Designing a nanobody against a DUF1858 domain-containing protein

The target is a DUF1858 domain-containing protein from Bacillota: MEKVLNIHESIFDMVSRHPEVVGIMVELGFKDIAKPGMLQTAGRIMTLSKGMKLKKMNMETVRLTFQQHGFHVIE

The binder starts as this nanobody, numbered sequentially along its chain: DVQLQASGGGSVQAGGSLRLSCVASQNVSDFVVMGWYRQVPGSQRERVALIFRDDTYYAGSVEGRFTISRDNAKNSIYLQMNNLKPEDSAVYYCRAIDENIYWGQGTQVTVSS

Predicted complex (target, then binder):
């Protein structure tokens, strides 16, 4: 069964269900989320959609990267 | 620069046990995620087990048979593999994540019928 990732879910909730997402986010350039305490604080209000806007990331790049790791991305 | 050194692979008959070790060049408590992946030729690396914070997570195919653990005093994580099956044969890699991603070298596990 394909794993599902919603770009509007908080990063904290996303990682709590699928901790492998941390590595994918670092690979994509979202390195701050891996800093001490960030998941428990900023990660509870930050979402992938907000992070993509802040870093001006292409949605297709994000979708393809997560698909390579077995995730189906929902916008 | 972070170095990860994996060891403990080998050959064992089905039903046997092996224990893999991964020693880090820094405190293992400094990583947000650590874990083990495995790869058979021609396939992508697949997740076997992870430690995130103080919780452990396993692939369904190994749950109940494999145990990941961490020993902060030895800067190490381990993978205890019990009741090994031929389909567990693979190269096993440890991985650690802080703001960067680090991989160890592989250690071969071969399980014969």
């Amino acid at each position: 069964m394909e794993k599902v990732l919603n770009i509007h879910e908080s990063i904290f909730d996303m990682v709590s269900r699928h901790p492998e997402v941390v590595g994918i986010m670092v690979e994509l350039g979202f390195k701050d989320i891996a800093k001490p305490g960030m998941l428990q604080t900023a990660g509870r209000i930050m979402t992938l959609s907000k992070g993509m806007k802040l870093k001006k990331m292409n949605m297709e790049t994000v979708r393809l990267t997560f698909q390579q790791h077995g995730f189906h991305v929902i916008e | 620069d972070v170095q990860l050194q994996a060891s403990g692979g080998g050959s064992v008959q089905a039903g046997g046990s092996l224990r893999l070790s991964c020693v880090a060049s820094q405190n293992v408590s400094d990583f947000v995620v650590m874990g083990w992946y495995r790869q058979v030729p021609g396939s992508q690396r697949e997740r076997v087990a992870l430690i995130f914070r103080d919780d452990t997570y396993y692939a369904g195919s190994v749950e109940g048979r494999f145990t990941i653990s961490r020993d902060n005093a030895k800067n190490s994580i381990y993978l205890q593999m019990n009741n090994l099956k031929p389909e567990d044969s693979a190269v096993y890699y440890c991985r650690a994540i802080d703001e960067n991603i680090y991989w160890g070298q592989g250690t071969q596990v071969t399980v014969s019928s």

All structures and outcomes described here are computed predictions that have not been checked by experiment.

The first variant carries N100R in the binder's CDR3 loop, where Asn100 only grazes target Val26 and Lys31. The mutation is predicted to destabilize the complex and is dropped. No reliable bound arrangement emerges, so contacts cannot explain the result.

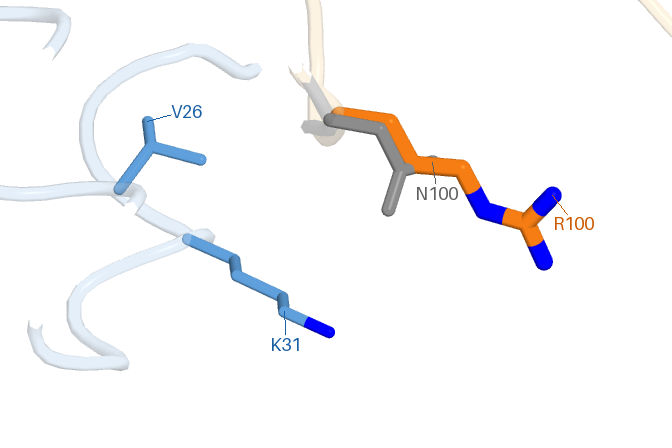
N100R beside target Val26 and Lys31, with the old side chain in gray, the new one in orange and target residues in blue. Here and below, any dashes link polar atoms that lie close in one sampled model; some don't hold up in repeat predictions, and the text doesn't count them.

D98N replaces an acid in the same loop with its neutral amide. Binder Asp98 makes only glancing contact with target Val26 and Ala34. The mutation is expected to help, and this variant becomes the best design so far. Asn98 brushes the same residues just as lightly, leaving the gain unexplained.

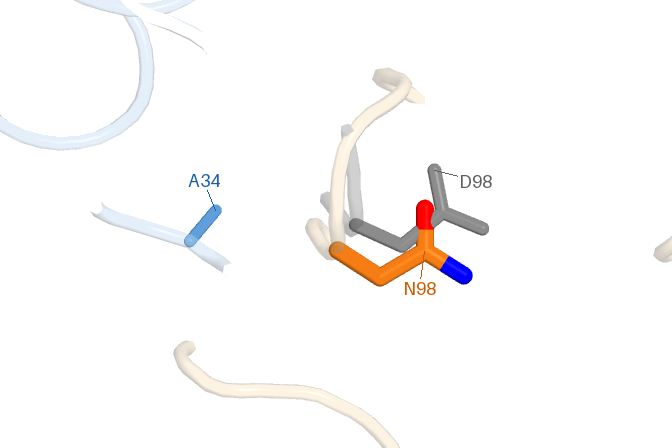
D98N next to target Ala34.

In CDR2, R53L exchanges a long, charged side chain that rests against target Gln40 for a shorter, nonpolar one. This is predicted to stabilize the complex, and it joins D98N in the best design so far. Leu53 still meets Gln40 and also reaches target Phe12. The benefit probably comes from burying nonpolar surface against that aromatic ring.

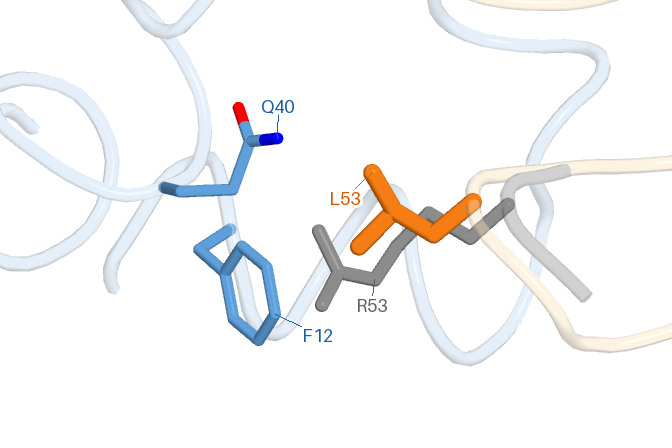
R53L with target Phe12 and Gln40.

I97W puts a large aromatic group in CDR3, where binder Ile97 sits against target Val22. It is predicted to be severely damaging, and isoleucine stays. Trp97 touches both Val22 and Gly23 on a target helix, while binder Val32 and Val33 gain contact with target Val22 and Pro19, respectively. Binder Glu99 also loses its closeness to the like-charged target Asp32. These changes look attractive, but they may reflect an interface shifting around a side chain that is too bulky.

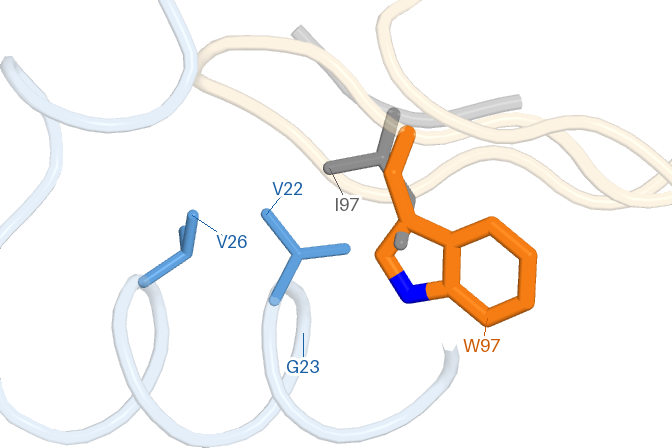
I97W facing target Val22, Gly23 and Val26.

I97L preserves the size and nonpolar character of that contact with target Val22 but moves the side chain's branch point. The mutation is expected to hurt and is set aside. Leu97 reaches target Val22 and Gly23, but the salt bridge between binder Glu99 and target Lys35 disappears. Shape seems to matter here, perhaps because it helps position the rest of the loop.

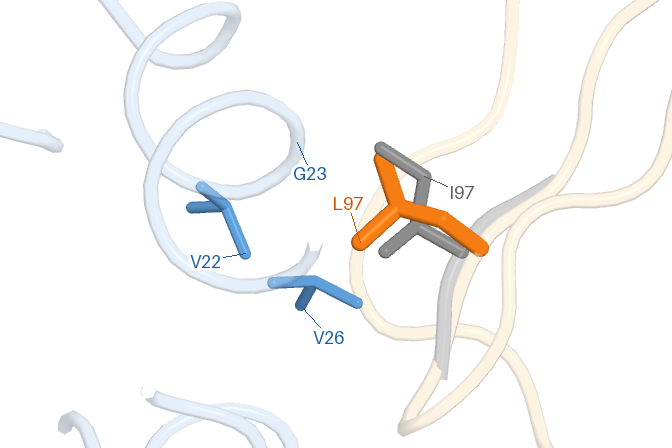
I97L alongside target Val22, Gly23 and Val26.

With I97K, the isoleucine against target Val22 becomes a flexible, positively charged residue. Strong destabilization is predicted, so Ile97 is again retained. The variant cannot be placed on the target with confidence. A plausible cause is the cost of stripping water from a charge at a nonpolar contact.

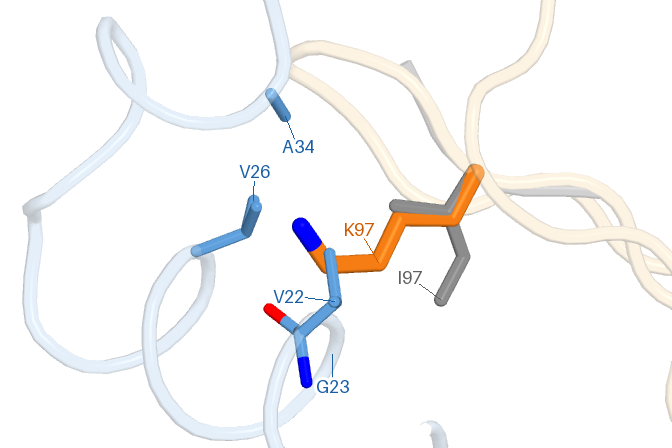
I97K laid onto the earlier design's pose, near target Val22, Gly23, Val26 and Ala34.

Y57L alters CDR2, where binder Tyr57 lies against target Ser16 and Pro19 and forms a hydrogen bond to the Ser16 backbone. It is expected to hurt badly and is discarded. Leu57 keeps only the Pro19 contact, and the losses spread: binder Phe52, Leu53 and Ile101 part from target Ser16, Phe12 and Glu27, respectively. The tyrosine may therefore help seat the whole binding surface.

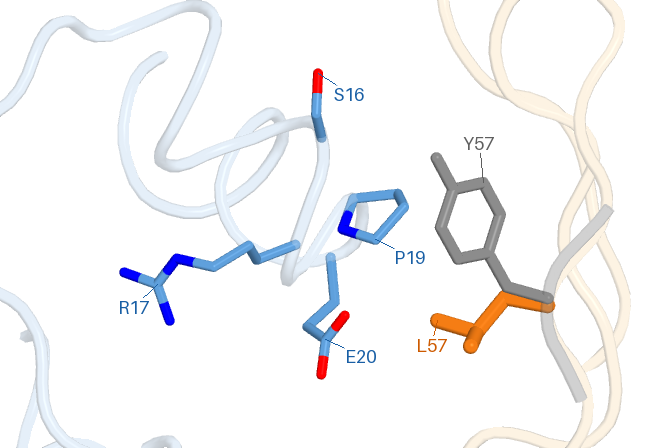
Y57L with target Ser16, Arg17, Pro19 and Glu20.

Y57H substitutes a smaller aromatic ring for the tyrosine that meets target Ser16 and Pro19. It is predicted to be tolerated, with no clear gain, so Tyr57 remains. Like leucine, His57 contacts only Pro19 and lacks the hydrogen bond. Their different outcomes suggest that a flat ring against the proline matters more than the bond does.

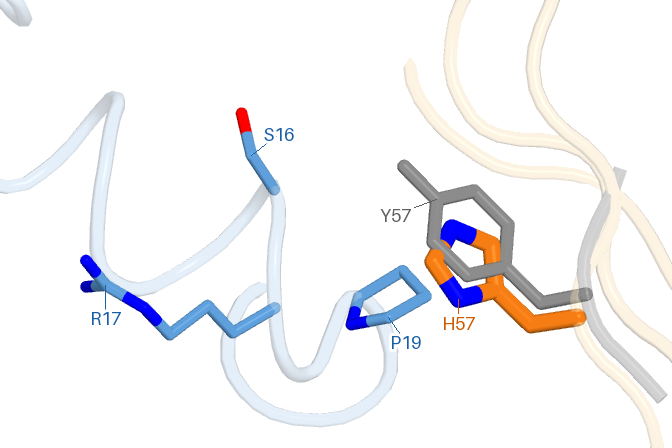
Y57H near target Ser16, Arg17 and Pro19.

E99Y removes a negative charge from CDR3. Binder Glu99 lies along target Lys35 and forms a salt bridge with it, but is also near the acidic target Asp32. The mutation is predicted to destabilize the complex greatly and is not kept. Tyr99 rests against target Lys31 and Lys35 without pairing charges. The salt bridge is apparently worth more than relief from the nearby repulsion.

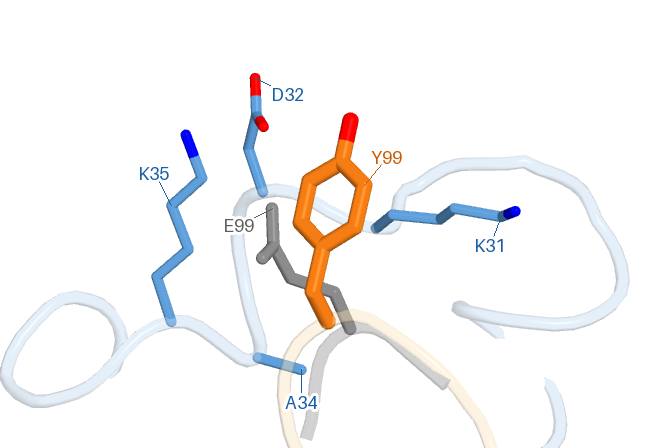
E99Y among target Lys31, Asp32, Ala34 and Lys35.

In Y57D, a short acid replaces the binder ring that covers target Ser16 and Pro19. This is predicted to be highly damaging, and tyrosine is retained. There is no trustworthy model of the bound variant, but the outcome fits a preference for an aromatic ring, and burying a charge could add a further cost.

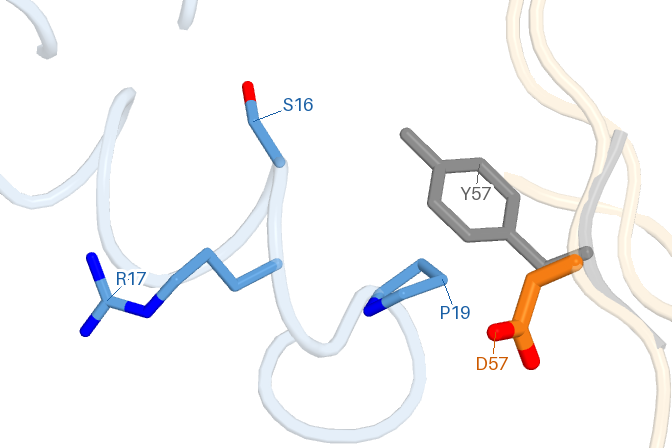
Y57D laid onto the earlier design's pose, beside target Ser16, Arg17 and Pro19.

N100W enlarges the CDR3 asparagine that lightly brushes target Val26 and Lys31. It is expected to hurt considerably and is dropped. Trp100 does settle against Lys31, so the contacts offer no clear explanation. Leaving part of a large nonpolar ring exposed at the edge of the interface may be costly.

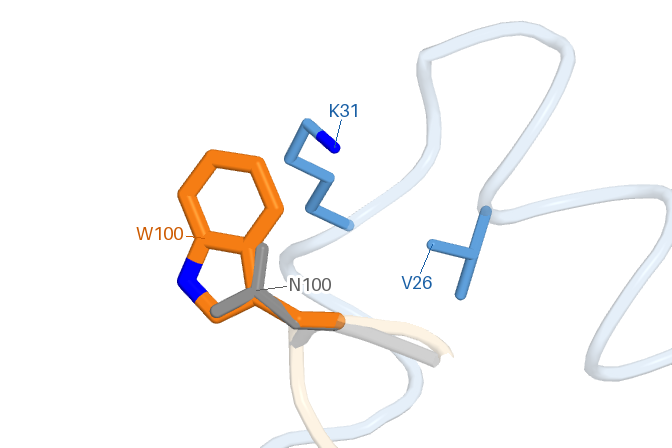
N100W with target Val26 and Lys31.

In CDR1, V32F introduces an aromatic ring where binder Val32 meets target Ala34. The complex is predicted to be much less stable, so valine stays. How this variant would sit on the target is uncertain, though phenylalanine may simply need more room than the site offers.

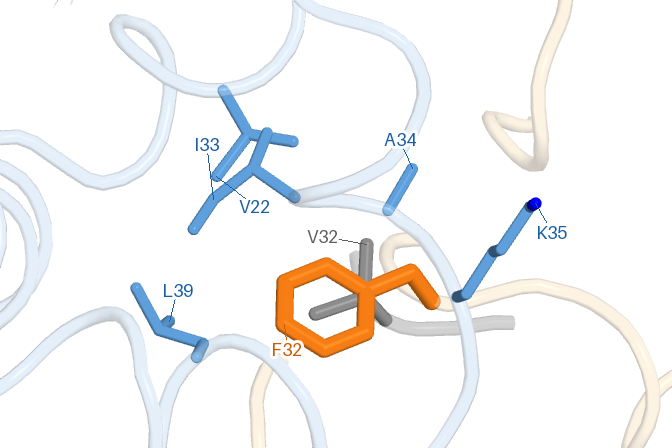
V32F with target Val22, Ile33, Ala34, Lys35 and Leu39.

D55N neutralizes binder Asp55, a CDR2 residue with no consistent target contact. The mutation is predicted to be advantageous and is carried forward with D98N and R53L. Asn55 makes no lasting contact either, so any benefit is presumably indirect, through loop conformation or longer-range electrostatics.

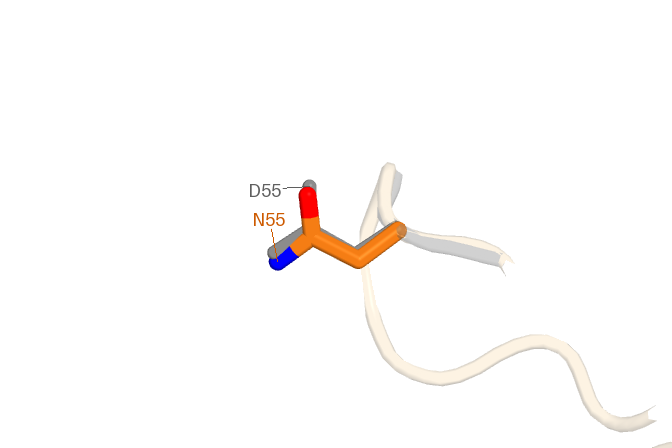
D55N on the binder, with no target residue close enough to be drawn.

I101F changes the CDR3 isoleucine that spans Gly23, Val26 and Glu27 along a target helix. It is predicted to be damaging and is left out. Phe101 keeps Val26 and Glu27 but loses Gly23. Meanwhile, binder Ile97 shifts from target Val22 to Gly23, and binder Val33 picks up target Pro19. The larger ring may push CDR3 out of its preferred alignment with the helix.

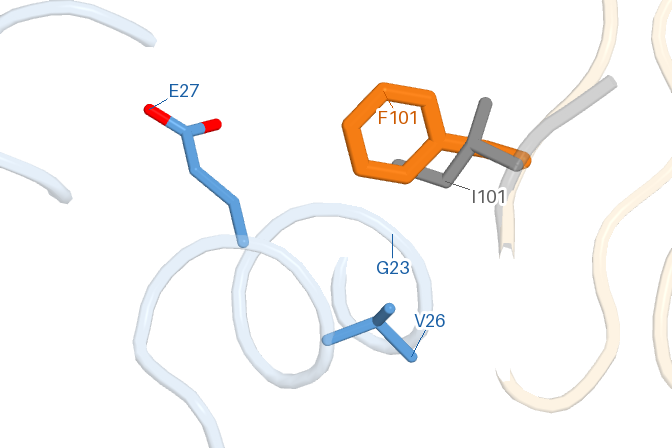
I101F against target Gly23, Val26 and Glu27.

N98D restores the original aspartate where binder Asn98 skims target Val26 and Ala34. Predicted stability is essentially unchanged, and the best design so far keeps Asn98. Asp98 makes the same faint contacts. The earlier benefit of asparagine thus looks uncertain, or dependent on a sequence that has since gained R53L and D55N.

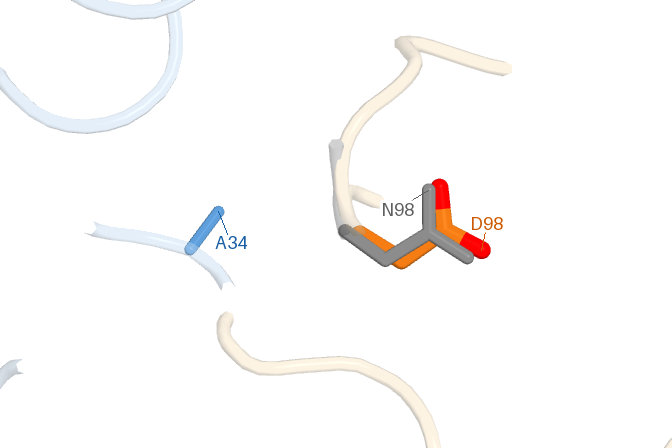
N98D next to target Ala34.

V33I adds a carbon to the CDR1 valine that touches target Val22. The mutation is expected to hurt, and Val33 is kept. Ile33 reaches target Pro19 as well as Val22, but binder Ile97 loses its contact with Val22, and binder Tyr57 no longer fits closely against target Ser16. The extra bulk seems to gain its contact by displacing neighbors.

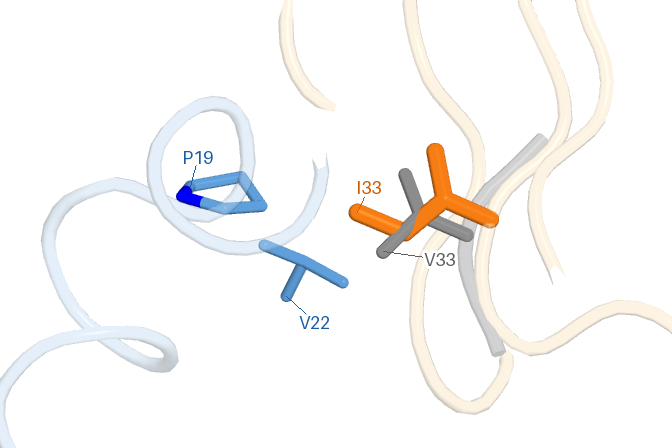
V33I with target Pro19 and Val22.

N100R is now made in the design carrying R53L, D55N and D98N, where binder Asn100 still just grazes target Val26 and Lys31. This time it is predicted to be tolerated, though it brings no advantage and is not adopted. Arg100 has only a faint contact with Val26. Its effect may depend on the surrounding sequence, but in neither setting does it improve on asparagine.

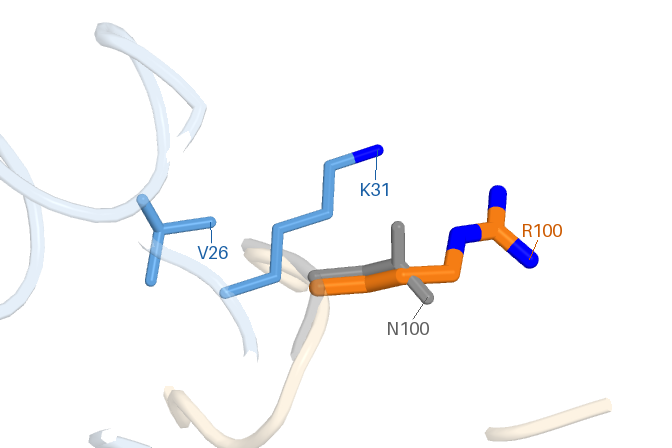
N100R near target Val26 and Lys31.

V32L lengthens binder Val32, which now nestles against target Ala34 and Leu39. It is predicted to destabilize the complex and is discarded. Leu32 keeps both contacts and adds target Val22, while binder Tyr57 loses its close fit against target Ser16. Together with the greater predicted damage from phenylalanine, this suggests a space suited to a small side chain.

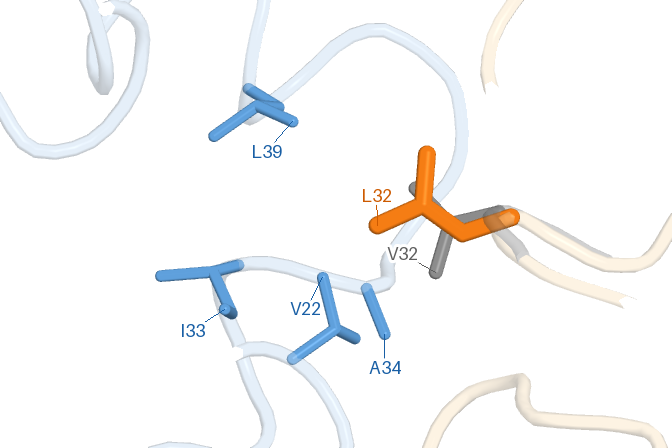
V32L among target Val22, Ile33, Ala34 and Leu39.

The best design overall combines R53L, D55N and D98N: DVQLQASGGGSVQAGGSLRLSCVASQNVSDFVVMGWYRQVPGSQRERVALIFLDNTYYAGSVEGRFTISRDNAKNSIYLQMNNLKPEDSAVYYCRAINENIYWGQGTQVTVSS

Its complex is predicted to be far more stable than that of the starting nanobody, although confidence in the modelled interface is only moderate.

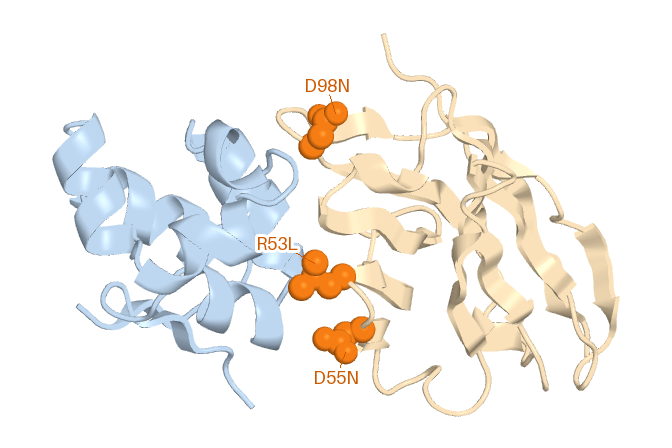
The whole final complex, with the target in pale blue, the binder in pale orange and the side chains changed by R53L, D55N and D98N as orange spheres.

Against this target, the predictions favor a closely fitted, mostly nonpolar surface. In CDR2, binder Leu50 meets target Pro19 and Glu20, and binder Phe52 covers target Phe12, Val15, Ser16, Pro19 and Leu39, although neither position was varied. Binder position 53 favors leucine over arginine beside target Phe12 and Gln40, and position 57 favors an aromatic ring, tyrosine or histidine, against target Pro19. In CDR1, small valines suit position 32, against target Ala34 and Leu39, and position 33, against target Val22. In CDR3, isoleucines at 97 and 101 fit the target helix from Val22 to Glu27, while glutamate at 99 pairs with target Lys35. Away from the main contacts, neutral asparagine is favored over aspartate at binder position 55 and, less certainly, at 98.

The predictions argue against enlarging binder residues 32, 33 or 101, reshaping or charging residue 97, giving up the ring at 57 or the salt bridge at 99, and placing tryptophan at 100. They favor new contacts that leave the existing fit intact over those gained at a neighbor's expense.